User: The target is the RNA polymerase alpha subunit C-terminal domain-containing protein from Candidatus Ryanbacteria.

Target: MSYEKYILRLILEIPLSEFDGDMRMPTRLETSMRVANVHTLREIFTQYQNQAALLSATQVGKKTVRDFVAILMELEKRHGVRFDWLEHPKT

Starting nanobody, numbered sequentially: QVQLQESGGGLVQAGGSLRLSCAASGSSVRIDIMGWYRQAPGKLRELVAAILIKGSTEYADSVKGRFTISRDNAKNTVYLQMNSLKAEDTAVYYCNARSLRRSGPPQYWGQGTQVTVSS

Reply: All structures and binding changes here are computed predictions, not measurements.

User: Do serine 56 to alanine in the binder's CDR2, with serine 99 to arginine and leucine 100 to aspartate in CDR3, weaken or strengthen the association?

Reply: They are predicted to weaken it, and the variant cannot be placed reliably. Both serines only graze the target, but Leu100 nestles against its Leu10, Ile11, Ile14 and His79. A charge probably suits that greasy patch poorly, though no replacement is isolated. The starting design remains the template.

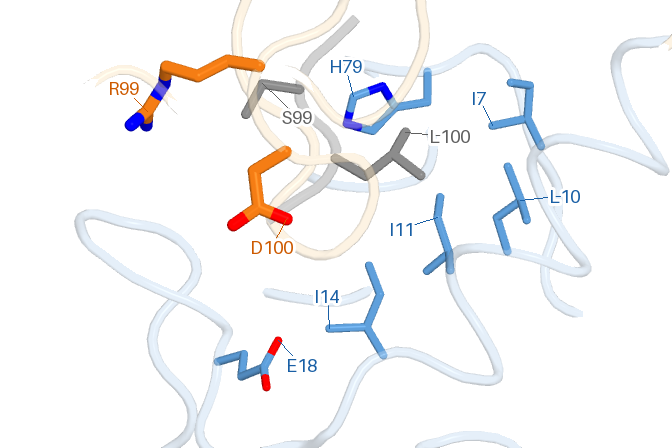
Leucine 100 to aspartate and serine 99 to arginine near target Leu10, Ile11, Ile14 and His79, with old side chains gray, new ones orange and the target blue. Dashes in these pictures mark polar contacts in a single prediction; the text goes by what most predictions agree on, which may be fewer bonds.

User: Assume arginine 101 to leucine in CDR3. Is binding predicted to drop?

Reply: No, it's predicted to rise sharply. Arg101 lies against target Ile14 and Phe19 and pairs with Glu18. Leu101 instead touches target Asp22, and its backbone hydrogen-bonds to Arg78. The binder resettles, its Arg30 reaching target Asp20, so the gain may come from the overall fit. This becomes the template.

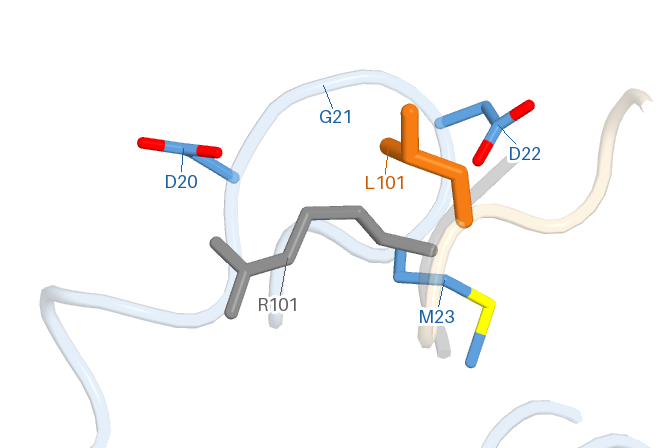
Arginine 101 to leucine beside target Asp20, Gly21 and Asp22.

User: Does arginine 30 to lysine in CDR1 make the binder stickier?

Reply: No, about equally sticky in the prediction. Lysine loses a hydrogen bond to the target's Glu18 backbone but keeps the salt bridge to Asp20, so either positive side chain seems adequate. The template stays.

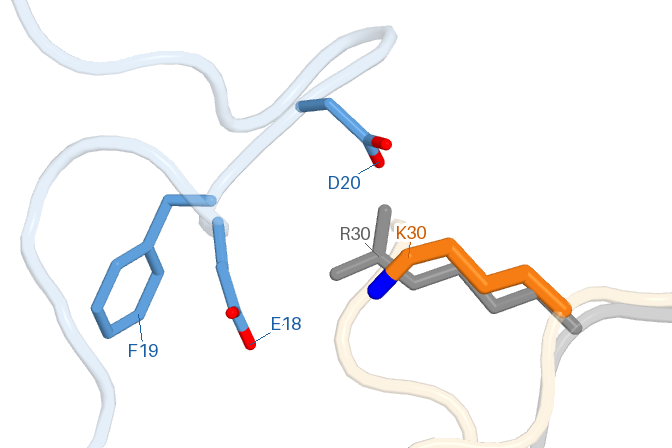
Arginine 30 to lysine near target Glu18 and Asp20.

User: Does lysine 54 to arginine in CDR2 weaken or strengthen the association?

Reply: It greatly weakens the predicted association, leaving no dependable complex. Lys54 forms a salt bridge with target Glu18. Arginine keeps that charge, so the contacts don't explain the loss.

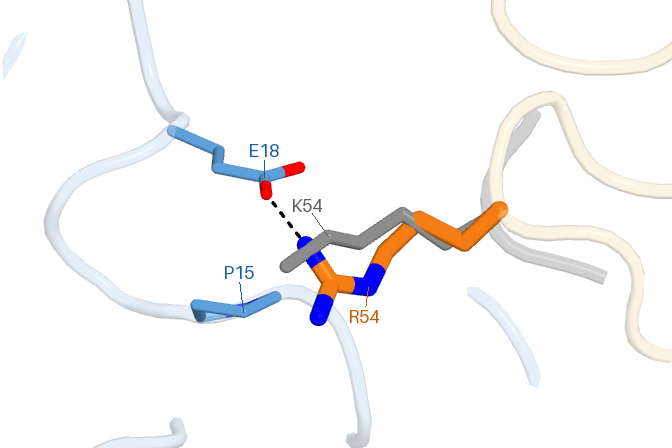
Lysine 54 to arginine near target Pro15 and Glu18.

User: Assume leucine 52 to asparagine, lysine 54 to phenylalanine and threonine 57 to isoleucine, all in CDR2. Does predicted binding drop?

Reply: No, it stays level. Asn52 trades hydrophobic contact with target Leu10 and Ile14 for a hydrogen bond to Leu10's backbone. Phe54 loses the salt bridge but rests on target Ile14, Pro15 and Glu18, perhaps compensating. Position 57 remains peripheral, and nothing carries forward.

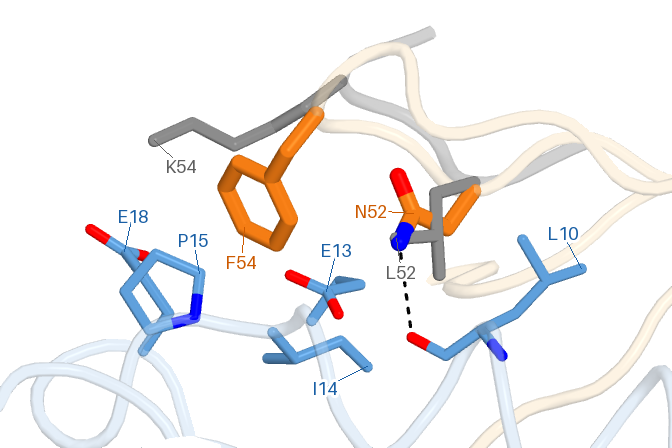
Leucine 52 to asparagine and lysine 54 to phenylalanine near target Leu10, Ile14, Pro15 and Glu18.

User: Do isoleucine 51 to phenylalanine in CDR2, with arginine 102 to serine and proline 105 to arginine in CDR3, make it stickier?

Reply: No, far less sticky, as modelled. Ser102 keeps a backbone bond to target Arg78 but loses arginine's contacts with Asp22 and Glu74. Positions 51 and 105 hardly meet the target, though they may shape the loops. Any of the three could be responsible.

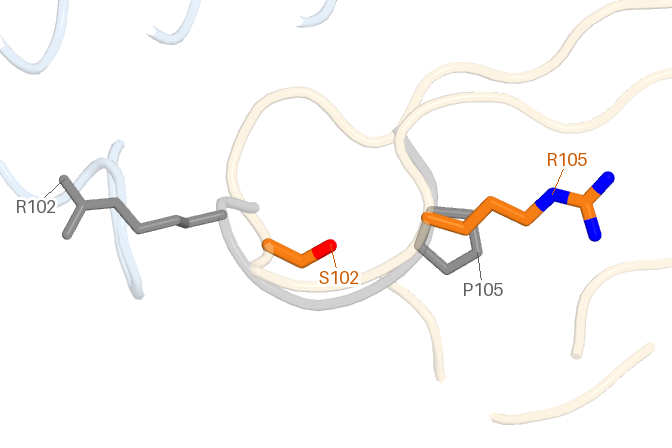
Arginine 102 to serine and proline 105 to arginine, with no target residue near enough to draw.

User: Do leucine 52 to asparagine, lysine 54 to phenylalanine and leucine 101 to arginine weaken or strengthen the association?

Reply: Neither, by prediction. Asn52 again bonds to target Leu10's backbone, and Phe54 leans on Pro15 and Glu18. Arg101 keeps the backbone bond to target Arg78 and adds a salt bridge with Asp20. Leucine therefore seems dispensable at 101 in this combination. The template is unchanged.

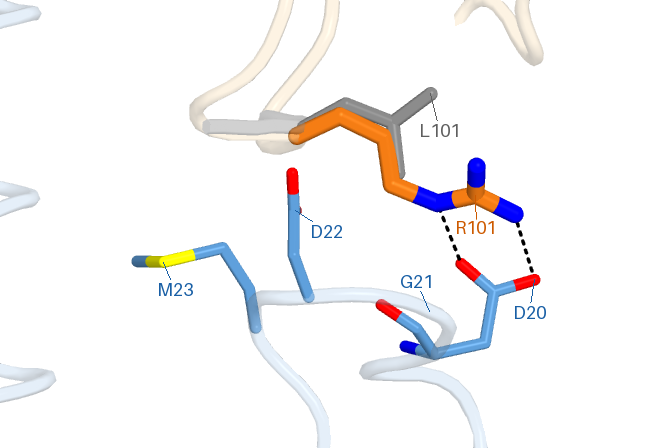
Leucine 101 to arginine beside target Asp20, Gly21 and Asp22.

User: Assume leucine 52 to asparagine alone. Is binding predicted to drop?

Reply: No, it's predicted to hold steady. Asparagine touches target Leu10 and Ile14, as leucine does, and adds the bond to Leu10's backbone. Binder Tyr37 loses target Glu4, possibly offsetting that. The template keeps leucine.

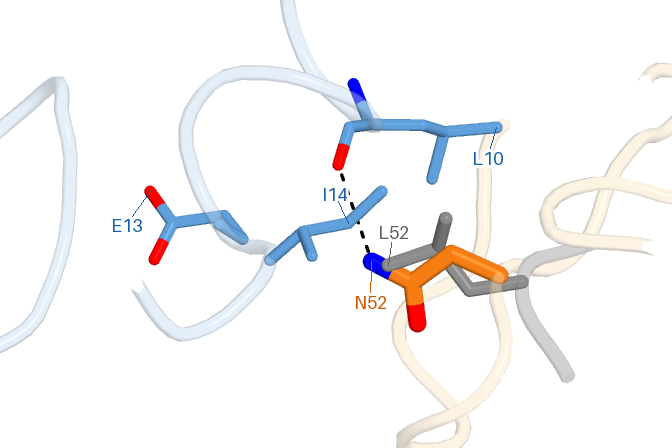
Leucine 52 to asparagine near target Leu10 and Ile14.

User: Does glycine 104 to alanine in CDR3 make it stickier?

Reply: No, it's predicted to be much less sticky. Glycine's backbone bond to target Arg78 disappears, the binder shifts, and its Arg30 loses target Asp20. The loop may need a backbone shape that glycine adopts most easily.

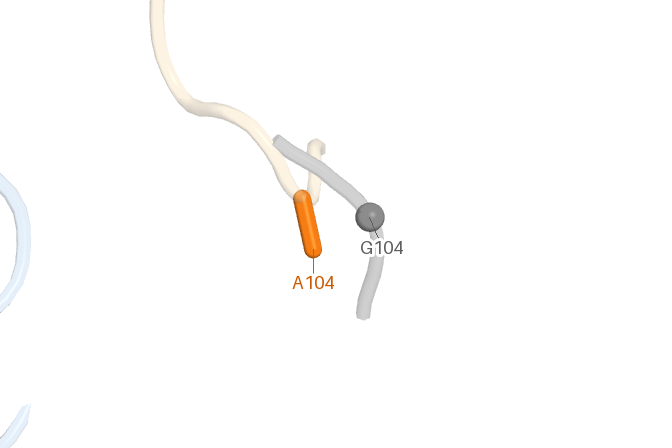
Glycine 104 to alanine, with no target residue within drawing range.

User: Does alanine 50 to proline in CDR2 weaken or strengthen the association?

Reply: It weakens it severely in the model, with no trustworthy placement. Ala50 only brushes target Ile7 and Leu10. Proline, rigid and lacking a backbone NH, may distort the binder's strand.

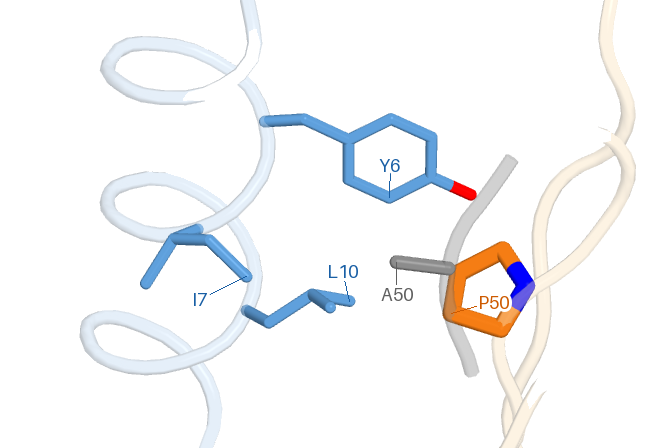
Alanine 50 to proline near target Ile7 and Leu10.

User: Assume isoleucine 51 to valine and glutamate 58 to threonine in CDR2, plus glycine 104 to serine. Does predicted binding drop?

Reply: Yes, steeply, and the complex becomes uncertain. Ile51 is marginal, but Glu58 lies along target Tyr6 and Leu10 and pairs with Arg9, a salt bridge threonine cannot make. Losing Gly104 is also suspect, so the cause is unresolved.

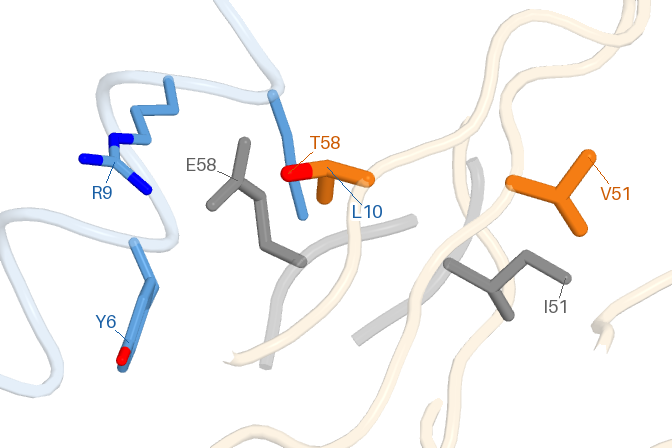
Glutamate 58 to threonine and isoleucine 51 to valine near target Tyr6, Arg9 and Leu10.

User: Does arginine 98 to lysine in CDR3 make it stickier?

Reply: No, far less sticky in the prediction, with no credible docking. Arg98 pairs with target Glu4, touches Ile7 and hydrogen-bonds to His79's side chain and backbone. Lysine's single amino group probably cannot reproduce that network.

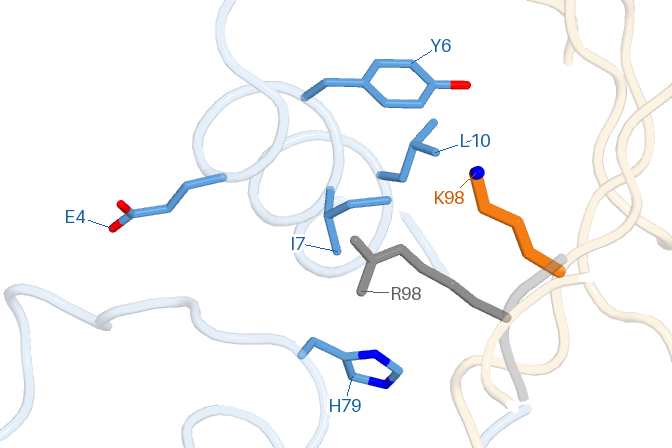
Arginine 98 to lysine near target Glu4, Ile7 and His79.

User: Do arginine 30 to tryptophan, arginine 102 to glutamine and proline 106 to glutamine in CDR3 weaken or strengthen the association?

Reply: They're predicted to weaken it greatly, and no convincing arrangement emerges. Tryptophan cannot form Arg30's salt bridge to target Asp20. Arg102's contacts with target Asp22 and Glu74, and Pro106's with Arg78, are also at stake. Their shares can't be separated.

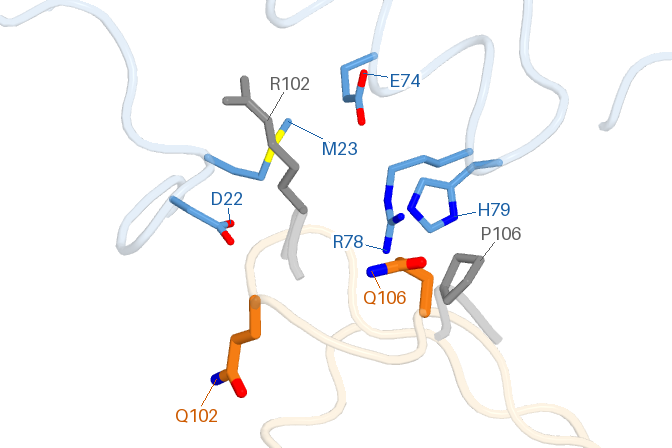
Arginine 102 to glutamine and proline 106 to glutamine near target Asp22, Glu74 and Arg78.

User: Assume arginine 30 to asparagine, leucine 52 to aspartate and lysine 54 to histidine. Is binding predicted to drop?

Reply: Yes, by a lot. Positions 30 and 54 let go of target Asp20 and Glu18, and the binder moves, with Asp52 bonding through its backbone to target Tyr6. Removing positive charge while adding negative plausibly suits this acidic stretch badly.

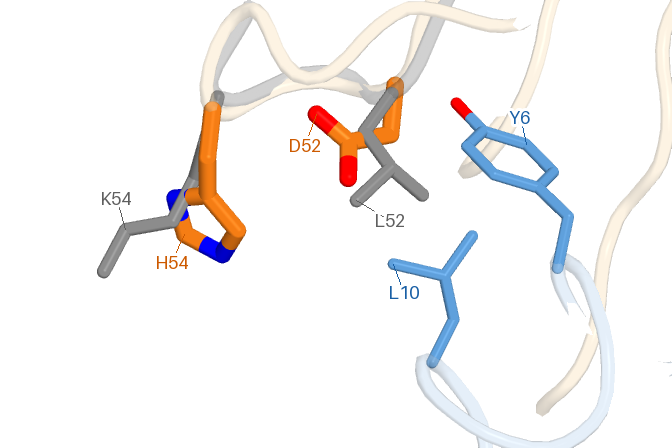
Leucine 52 to aspartate and lysine 54 to histidine, with target Tyr6 and Leu10.

User: Do arginine 30 to lysine, leucine 52 to asparagine and, in CDR2, tyrosine 59 to leucine make it stickier?

Reply: Yes, predicted to be stickier. Lys30 moves the salt bridge from target Asp20 to Glu18, and Asn52 bonds to Leu10's backbone. Position 59 skims target Tyr6 either way. The first two are neutral singly and Leu59 never appears alone, so credit goes to the combination, which becomes the template.

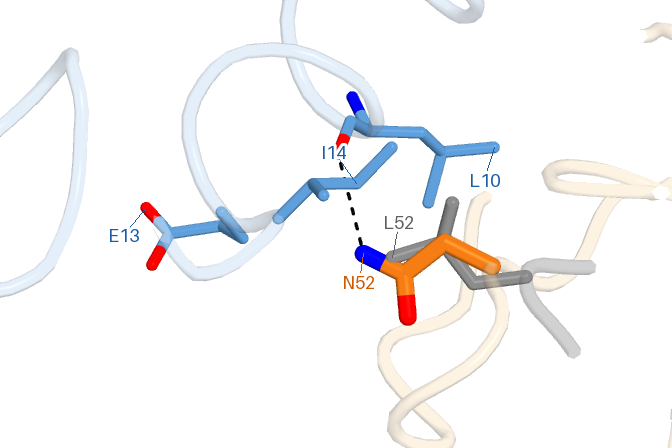
Leucine 52 to asparagine beside target Leu10, Glu13 and Ile14.

User: Does isoleucine 33 to lysine in CDR1 weaken or strengthen the association?

Reply: It drastically weakens the computed association, leaving the placement unreliable. Ile33 sits against target Ile7 and Leu10, where a charge would probably be buried without a partner.

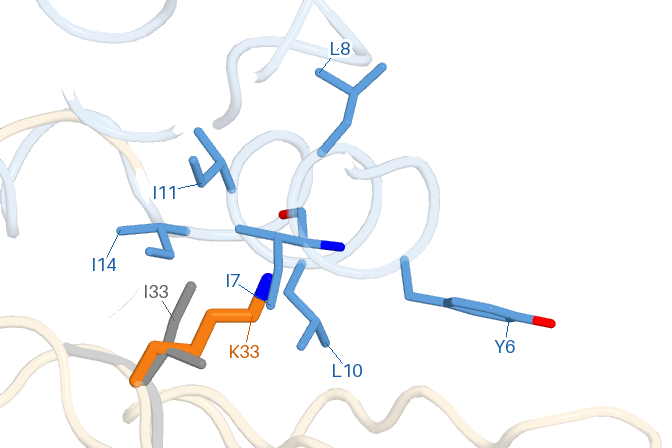
Isoleucine 33 to lysine near target Ile7 and Leu10.

User: Assume lysine 54 to phenylalanine, serine 99 to threonine and leucine 100 to tryptophan. Does predicted binding drop?

Reply: Yes, heavily. Phe54 gives up the salt bridge to target Glu18, and Thr99 loses the backbone bond to His79. Trp100 occupies leucine's site among target Ile11, Phe19, Leu75 and His79, possibly crowding it. Phe54 is tolerated in earlier rounds, which casts suspicion on the CDR3 pair.

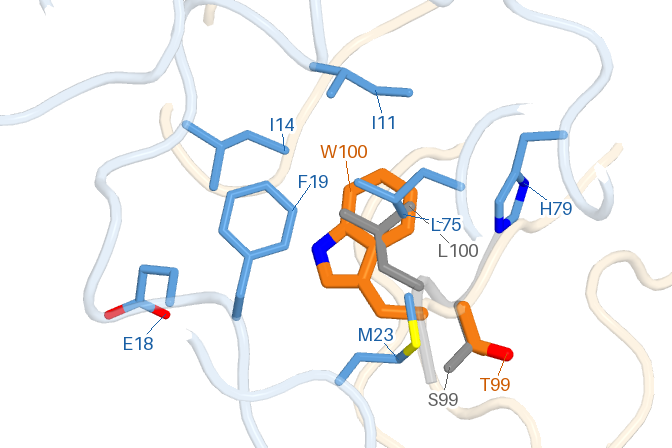
Leucine 100 to tryptophan and serine 99 to threonine near target Ile11, Phe19, Leu75 and His79.

User: Does arginine 102 to asparagine make it stickier?

Reply: No, about equally sticky, as modelled. Asparagine loses the backbone bond to target Arg78, keeps the one to Asp22 and hydrogen-bonds to Glu74. Positive charge seems optional here. The template keeps arginine.

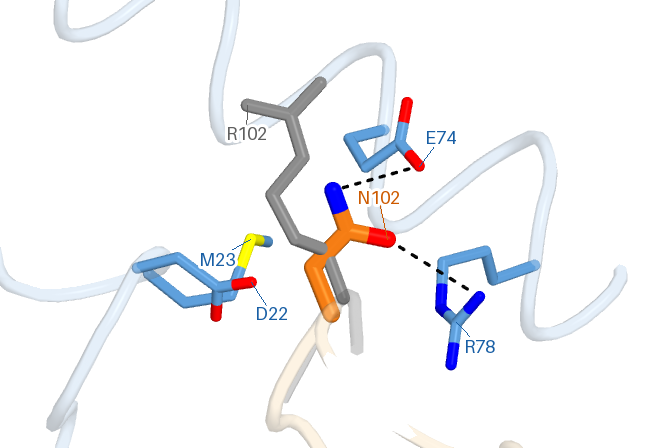
Arginine 102 to asparagine near target Asp22, Glu74 and Arg78.

User: Does threonine 57 to aspartate weaken or strengthen the association?

Reply: Neither is predicted. Both side chains sit at the fringe, scarcely reaching target Leu10, which probably explains the tolerance. The template stays.

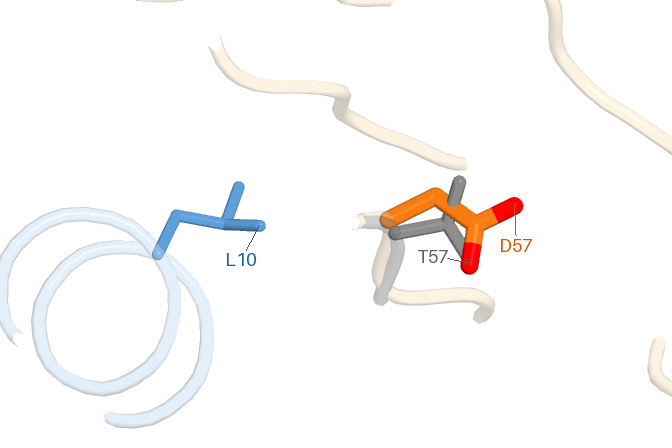
Threonine 57 to aspartate near target Leu10.

User: Which design comes out best, and what does this target want?

Reply: The last template, carrying arginine 30 to lysine, leucine 52 to asparagine, tyrosine 59 to leucine and arginine 101 to leucine. It has a confidently modelled interface and far better predicted binding than the start.

Its sequence: QVQLQESGGGLVQAGGSLRLSCAASGSSVKIDIMGWYRQAPGKLRELVAAINIKGSTELADSVKGRFTISRDNAKNTVYLQMNSLKAEDTAVYYCNARSLLRSGPPQYWGQGTQVTVSS

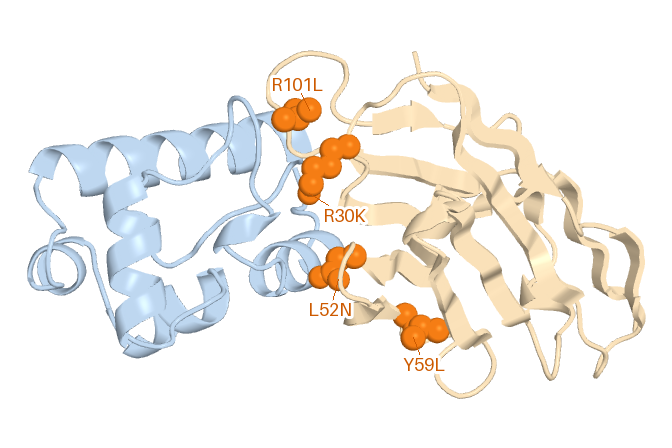
The whole final complex, target pale blue and binder pale orange, with changed side chains as orange spheres.

User: What should a binder offer?

Reply: The predictions favor moderately sized hydrophobic side chains on the target's helices: binder Ile33 against Ile7 and Leu10, and binder Leu100 among Ile11, Phe19, Leu75 and His79. Around these, they favor lysine or arginine at 30 and lysine at 54 facing target Glu18 and Asp20, Glu58 facing Arg9, and specifically arginine at 98 for His79. Binder residues 99 to 104 grip target Asp22, Arg78 and His79 largely through backbone bonds, apparently relying on Gly104. Leucine at 101 brings the largest predicted gain, though arginine fits in one combination. Position 52 accepts leucine or asparagine, 102 arginine or asparagine, and 57 is permissive.

The predictions disfavor lysine at 33 or 98, proline at 50, arginine at 54 and replacing Gly104. On evidence from combined replacements only, they also disfavor charge or extra bulk at 100 and losing the positive charge at 30.